How does a small protein hold on to a surface where greasy side chains lie among acids, bases and exposed backbone? Covering the greasy ones releases water favorably, but every polar group buried along with them needs a new partner. This site on bacterial RuvA, a subunit of the Holliday junction branch migration complex, poses that problem across a set of helices and loops.

The target sequence is: MLWNYNEPMIGYIAGKLVGKAKNYLIIDTGGVGYRVSVTPDIFLSAKTGDEFRLFTHNYVREDQLALYGFATIEALDFFELLLTVSGVGPKVAMSIMSLSDIPMIKSAILNNDPDVFTKVSGVGRKTAELLIMELKEKIGNETGITPGMSVSHSDVLDALVALGYSVNEARRALGQIPSDIVDSGDKIRHALKFLAGK

The binder is a 121-residue nanobody that starts as: QVQLQESGGGLVQPGGSLRLSCAASGFTFKLFKMYWVRQAPEKGLEWVSVISFEKNTAYYADSVKGRFTVSRDNAKNTLYLQMNSLKPEDAAQYYCAKPAASYNEDPGLVRGQGTQVTVSS

Co-folded model of the target and the binder:
Amino acid sequence: MLWNYNEPMIGYIAGKLVGKAKNYLIIDTGGVGYRVSVTPDIFLSAKTGDEFRLFTHNYVREDQLALYGFATIEALDFFELLLTVSGVGPKVAMSIMSLSDIPMIKSAILNNDPDVFTKVSGVGRKTAELLIMELKEKIGNETGITPGMSVSHSDVLDALVALGYSVNEARRALGQIPSDIVDSGDKIRHALKFLAGK
Amino acid sequence: QVQLQESGGGLVQPGGSLRLSCAASGFTFKLFKMYWVRQAPEKGLEWVSVISFEKNTAYYADSVKGRFTVSRDNAKNTLYLQMNSLKPEDAAQYYCAKPAASYNEDPGLVRGQGTQVTVSS
């Protein structure tokens, strides 16, 4: 028998919430209960017996195996982006994401404002400055930082990214929206049709 | 140093209203999600509501939905809870709370001393 380490790829969990403890949910997916670590707003609002859907990160180390769950693909992608920063492990990344909404955290990064990050246990001034420096360039490559973009285009971009499209995909889809469409919902619908028909 | 001071509790009759306030200091209030939680005697902590940094995004426990309204004034570093149509089951110590600095706390919140709400028959 070959003993190989297998890393399970769990992209999302959908099932019934059967238990909550500390900062985890236990989600039953047809007879398998997954323990998924979540932010406080997901934990506190979750009710035993409800149907639940979470996008998951599989955190695997020699001494750890954990699932971290998020309500949106955007949140999952941002968690994974935080993990790329030296000195930022999953507990620190979850702490950062628990403090505020992703747009506010990104704004703090783009504006060189370390205040929110230094409030996280285990994040000193050096780690906060490194986090801002490393992520500012990665976030700065997103189309959502263009000055003077209309509020409706900014809202549409955010919605497409929240649905799991890359910033580049979302920007291309925005460029295809007819100029006579002004409603944000109609813009999103047209952009999704473009993205689905590629 | 984080400080959260709740006020506005008191004795009310069933169907009455109260407005709770929470004065926050020692952190950049506007950057944080803020919570109301409550605890009745000999019961566990119950979530009441959360409000994001954008004051139009709020969520409520089913038991208070439609009766309670959370709001914030970021210029005054103050969180509010408007409680209408109060019921005897709403009697509790009410706490405002912020996310904790460390994820591994259960449920990951820092709360103030609280303010008592009593609903008399």

Every structure and outcome here is predicted, and none is measured. Residues are numbered sequentially along each chain, not by an antibody scheme, and CDR1, CDR2 and CDR3 are the nanobody's binding loops. Each trial mutates the best design so far, called the incumbent, and is compared with it.

Does K30W with D106G give the binder better affinity than the starting design has? No, predicted affinity is about equal, and neither mutation is kept. In CDR1, K30 only grazes the target's M104, whereas tryptophan lies against target M104 and R171. In CDR3, glycine gives up most of the contact that D106 makes with target K22. A gain may offset a loss, or both positions may matter little.

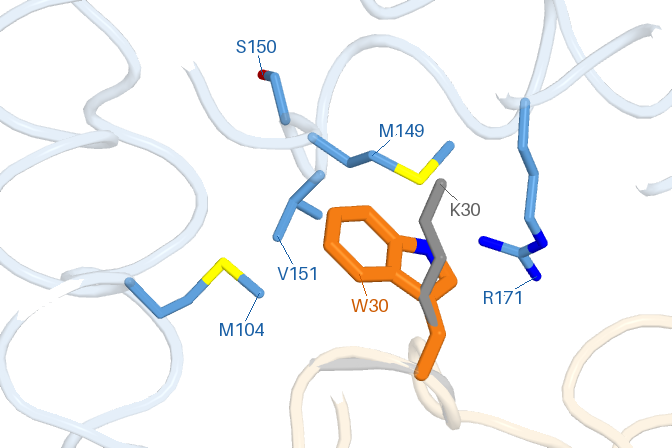
K30W near target M104 and R171, with the old binder laid onto the new pose, the old side chain gray, the new one orange and target residues blue. Here and below, any dashes link polar atoms that lie close in one sampled model; a bond that most other predictions lack is treated as absent in the text.

How should the variant with F53M and P107I rank against the incumbent? Level with it in predicted binding, so the incumbent stays. Methionine in CDR2 keeps the ring's contacts with target D101 and M104 and adds S100. Isoleucine in CDR3 keeps target F43, leaves L44 and forms a backbone hydrogen bond with K22. The binder's L31 also loses target M104, and the exchanges appear to balance.

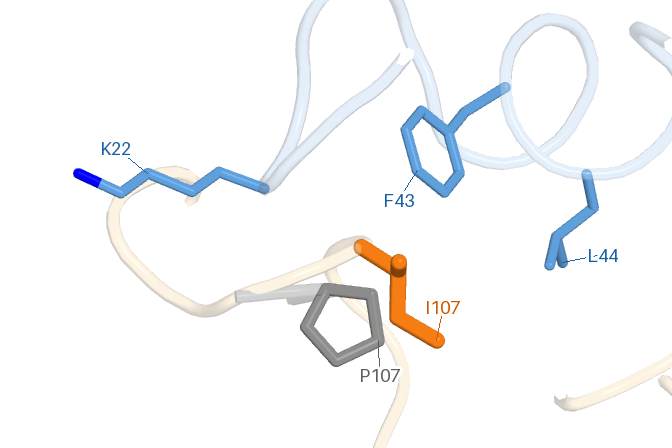
P107I beside target K22, F43 and L44.

What effect does A58T have on affinity? None is discernible in the prediction, and it is not adopted here. Neither alanine nor threonine at this CDR2 position makes lasting contact with the target.

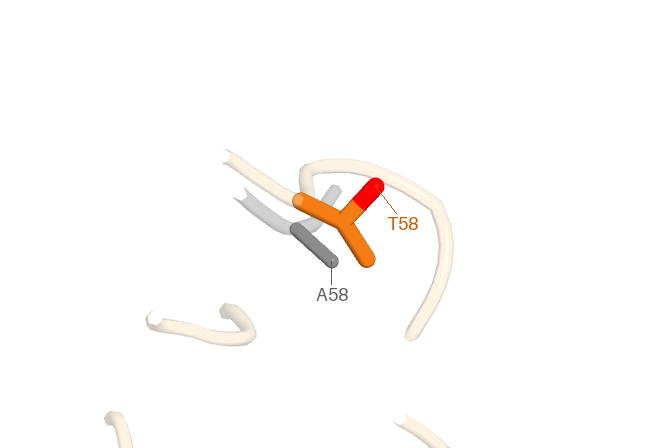
A58T, with no target residue close enough to draw.

Does Y103M improve binding, or is it a liability? It is a predicted liability and is dropped. Y103 in CDR3 nestles among target N23, S37, V38, M94 and S95, and its hydroxyl bonds to the backbone of N23 and V38. Methionine preserves the bonds from the binder's backbone to target N23 and S95, along with some packing. It has no ring or hydroxyl, however, which probably explains the cost.

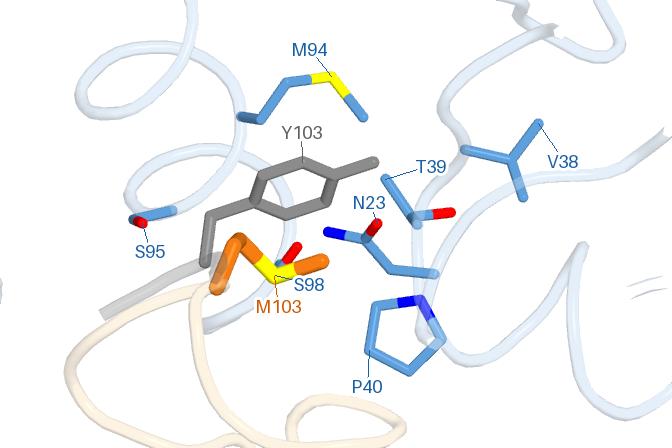
Y103M among target N23, V38, P40, M94 and S95.

How does P99Y with Y103M rate as a modification? Most likely very harmful to predicted binding, and the pair is rejected. P99 in CDR3 normally rests on target S98 and L99, where tyrosine may be too bulky. The result is worse than for Y103M alone, which implicates P99Y, but the variant cannot be placed reliably enough to check for crowding.

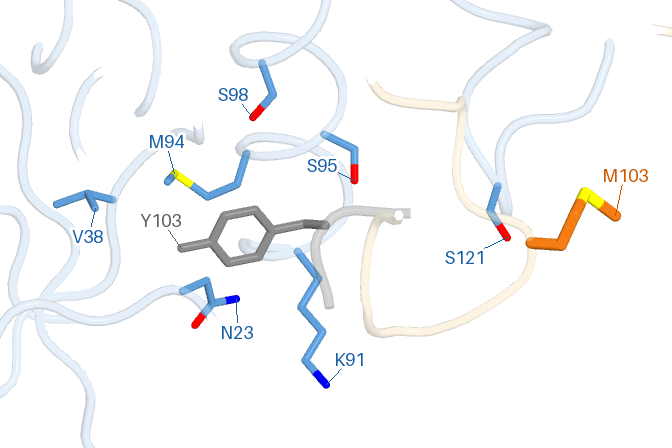
Y103M near target N23, V38 and M94, with the variant laid onto the earlier design's pose.

Does Y103S give better affinity than the incumbent has? No, predicted affinity is far poorer, so tyrosine stays. No dependable binding geometry emerges, but serine is presumably too short to fill the space or carry its hydroxyl to the target's backbone. That would fit the smaller loss with methionine, which retains some bulk.

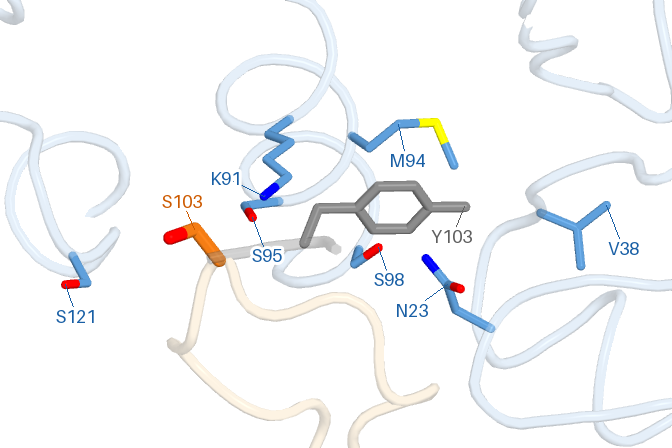
Y103S with target N23, V38, M94 and S95.

Where should F32W rank against the incumbent? Level with it in computed binding, and it is not kept. Either ring at this CDR1 position rests on target L99 and K119. The binder's N104 gains contact with target K91, but the larger ring finds no new partner of its own.

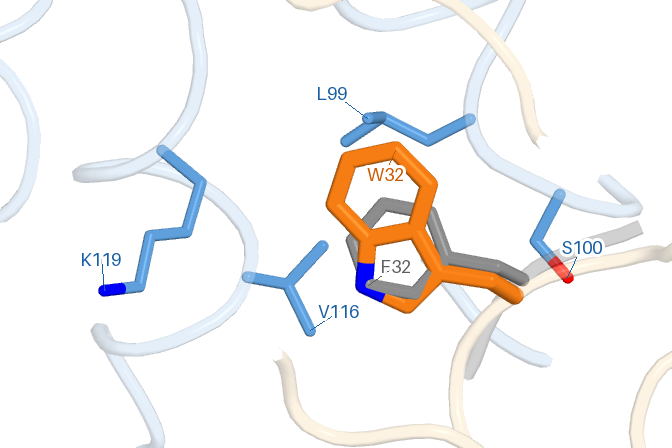
F32W beside target L99, V116 and K119.

What do F53W and D106K together do to affinity? Nothing discernible is predicted, so the incumbent stands. Tryptophan covers target D101 and M104 as phenylalanine does, while lysine at 106 only brushes target K22. Since both glycine and a reversed charge are tolerated in these pairs, the binder's D106 probably contributes little.

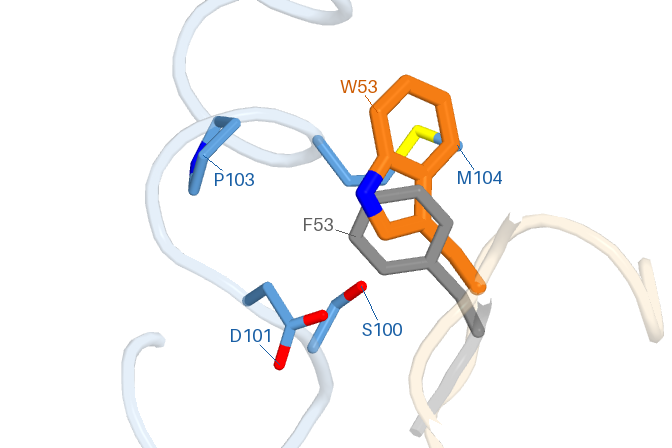
F53W near target D101, P103 and M104.

Does L31Y with G108Q improve binding, or is it a liability? It improves predicted binding, and this variant becomes the incumbent. L31 in CDR1 lies on target M104 and V116. Tyrosine keeps target M104 and the backbone hydrogen bond to S100, and trades V116 for D113, to which it donates a hydrogen bond. In CDR3, G108 grazes target P40, and glutamine has no settled contact in this model. The contacts point toward tyrosine, although the trial does not separate the two mutations.

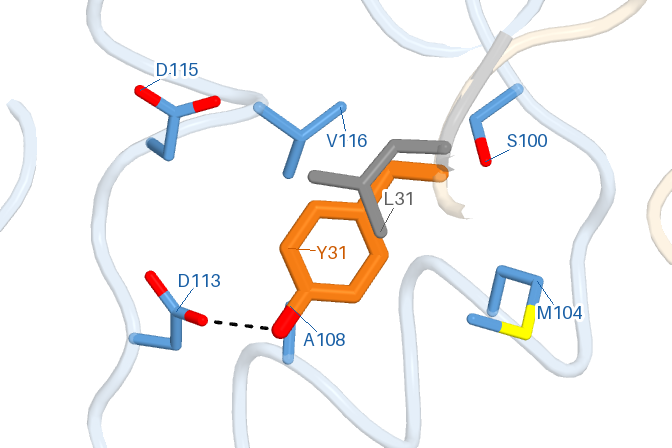
L31Y among target S100, M104, D113 and V116.

How does K33G rate as a change to the binder? Most likely very harmful, with far weaker predicted binding, and it is discarded. K33 in CDR1 forms a salt bridge with target D41, bonds to the backbone of M97 and lies along S100 and D101. Glycine retains only the backbone bond with target L99. The binder shifts, and its Y31 loses the bonds to target S100 and D113, suggesting that the lysine positions the whole loop.

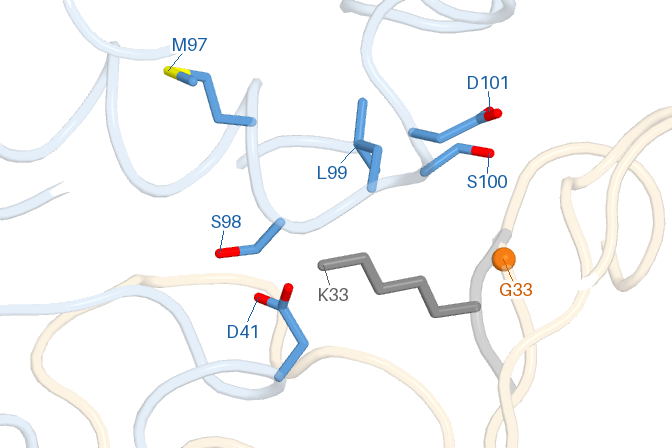
K33G with target D41, M97, L99 and S100.

Does S102D give better affinity than the incumbent has? Yes, predicted affinity is better, and the mutation is carried forward. Serine in CDR3 scarcely reaches target S95 and S121, whereas aspartate rests on S121 and forms a salt bridge with K91. Charge pairing is the likely benefit. Further away, the binder's T28 engages target D115, and its Y31 gains target A108.

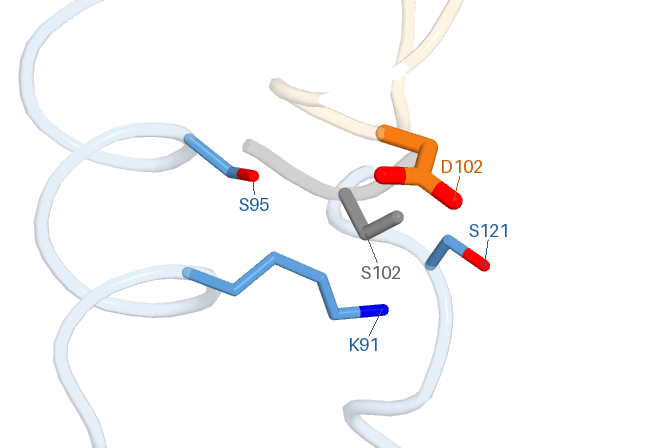
S102D beside target K91, S95 and S121.

How should the variant with D102N and Y103R rank? Far below the incumbent in predicted binding, so it is set aside. Neutral asparagine loses the salt bridge to target K91. Arginine leaves the tyrosine's site for target G87, V92, S121 and G122, the binder moves, and its T28 parts from target D115. New hydrogen bonds apparently do not repay these losses, though each mutation's share is unknown.

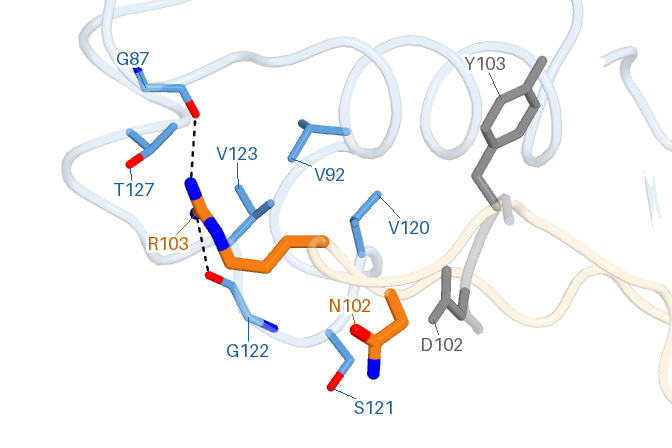
Y103R and D102N near target G87, V92, S121 and G122, with the old binder laid onto the new pose.

What is the effect of F32E with Q108Y? Predicted affinity decreases sharply, and neither is kept. In the incumbent, F32 sits on target L99, V116 and K119, while Q108 now bonds to the backbone of target K22 and touches N23 and P40. Glutamate hardly meets target L99, and tyrosine gains target F43 but loses the K22 bond. The binder also shifts. Putting a charge against a largely greasy patch is a plausible cause, but it is not tested alone.

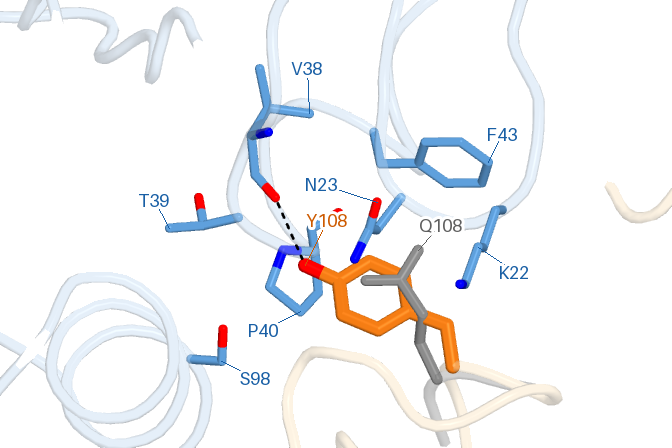
Q108Y near target K22, N23, P40 and F43.

Is N104D with Q108G an improvement or a liability? A liability for modelled binding, so the incumbent stays. Aspartate at 104 exchanges a hydrogen bond to target N23 for a salt bridge with K91, while glycine loses the bond to target K22 and nearly all its packing. The binder's D102 already pairs with that same K91, so another acid may add too little to cover the losses.

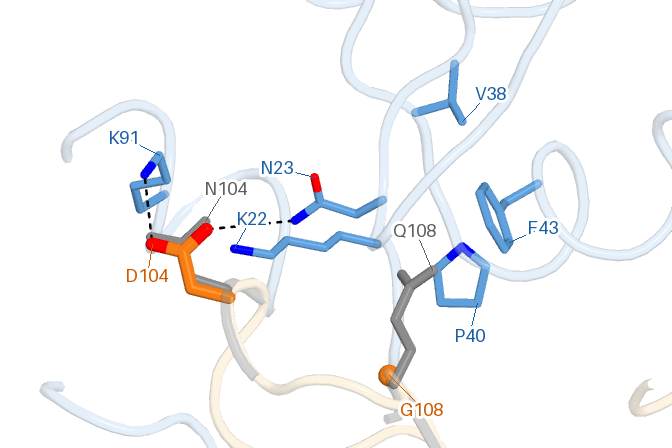
N104D and Q108G with target K22, N23, P40 and K91.

How does Y31T rate as a modification? Harmful to predicted binding, most likely, and tyrosine is retained. Threonine keeps the backbone bond to target S100 but loses the ring's contacts with M104, S107, A108 and D113. The binder's T28 and F32 lose contacts too. This single mutation supports a role for the tyrosine side chain itself, probably through its reach.

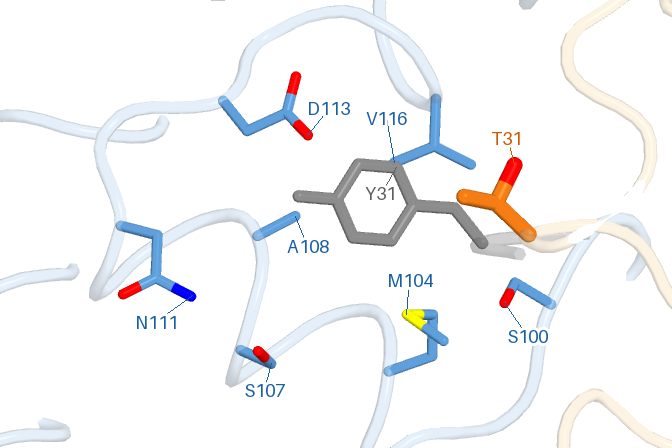
Y31T among target S100, M104, S107, A108 and D113.

Does Y31R with K33H give better affinity than the incumbent has? No, computed affinity is far poorer, and both are rejected. The variant has no trustworthy placement, so its contacts cannot explain the result. Histidine is shorter than lysine and mostly uncharged, making it a doubtful partner for target D41, but the arginine may also contribute.

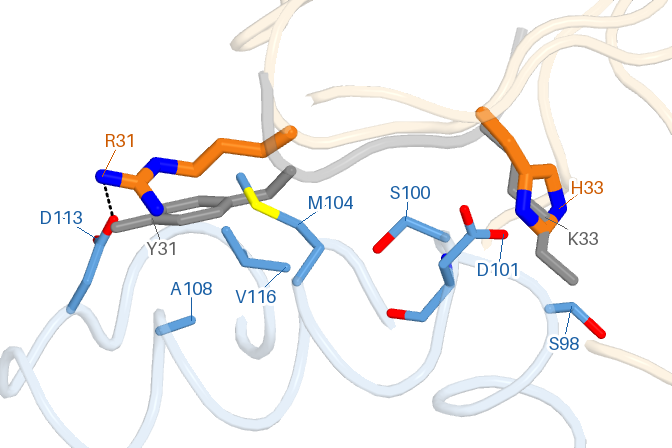
Y31R and K33H near target S100, D101, M104 and D113.

Where should the variant with N56G and A58T rank? Above the incumbent in predicted binding, and it takes over. Neither CDR2 position holds a steady contact before or after, and the gain between the binder's F53 and target P103 offers little explanation. A58T alone is neutral in an earlier background, so glycine may ease the loop's shape, by itself or together with threonine.

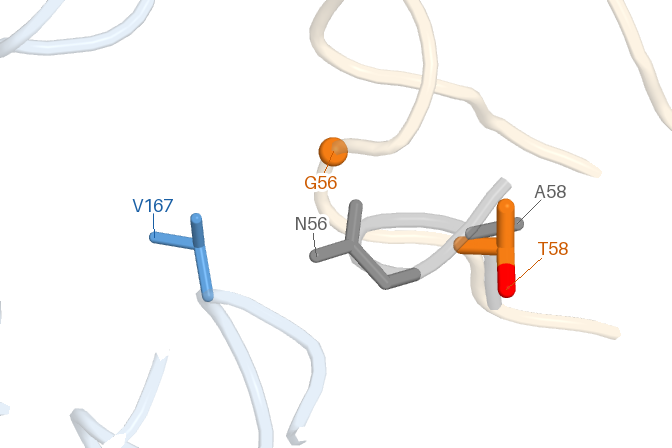
N56G and A58T with target V167, the old binder laid onto the new pose.

What do Y31R and D102G together do to affinity? Predicted affinity decreases greatly, and the incumbent stays. Arginine looks well accommodated, keeping much of the tyrosine's packing while bonding to target S107 and forming a salt bridge with D113. Glycine loses the salt bridge to target K91 and may loosen CDR3. Still, both variants containing Y31R fare badly, so its attractive contacts do not clear it.

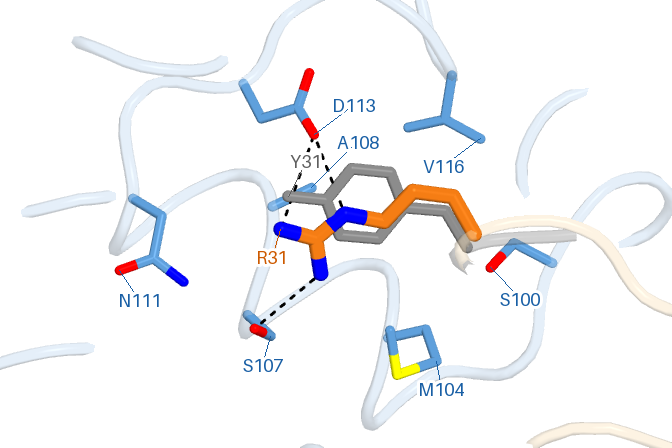
Y31R among target M104, S107, A108, D113 and V116.

The best design overall carries L31Y, N56G, A58T, S102D and G108Q. It is predicted to bind far better than the start, with a confidently modelled interface.

Its sequence is: QVQLQESGGGLVQPGGSLRLSCAASGFTFKYFKMYWVRQAPEKGLEWVSVISFEKGTTYYADSVKGRFTVSRDNAKNTLYLQMNSLKPEDAAQYYCAKPAADYNEDPQLVRGQGTQVTVSS

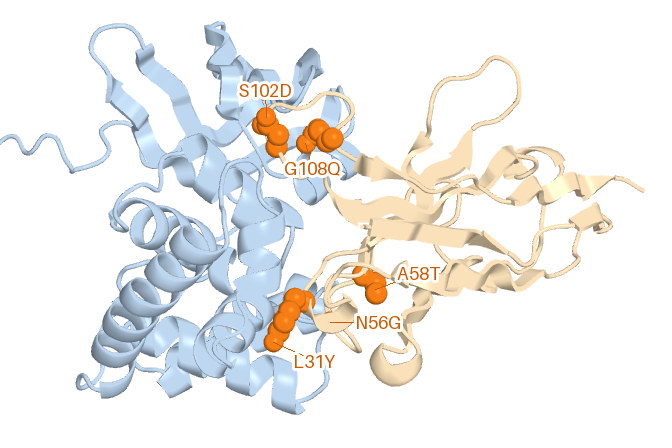
The whole final complex, with the target pale blue, the binder pale orange and side chains that differ from the start as orange spheres.

What, then, does this target want from a binder? In CDR1, the predictions favor tyrosine at 31 to span target M104 and D113, an aromatic ring at 32 over target L99 and K119, and lysine at 33 opposite target D41. In CDR3, they favor compact proline at 99, an acid at 102 for target K91, and tyrosine at 103 to combine packing with bonds to the target's backbone. Glutamine at 108, glycine at 56 and threonine at 58 are also favored, though only on evidence from paired mutations. The binder's Y35, W47 and L109 cover target L44 but are untested.

Binder position 53 appears to accept several large hydrophobic side chains, and 30, 106 and 107 tolerate the changes tried. The predictions argue against shrinking 31, 33 or 103. Less directly, they disfavor arginine at 31 or 103, an acid at 32, bulk at 99 and removal of the charge at 102.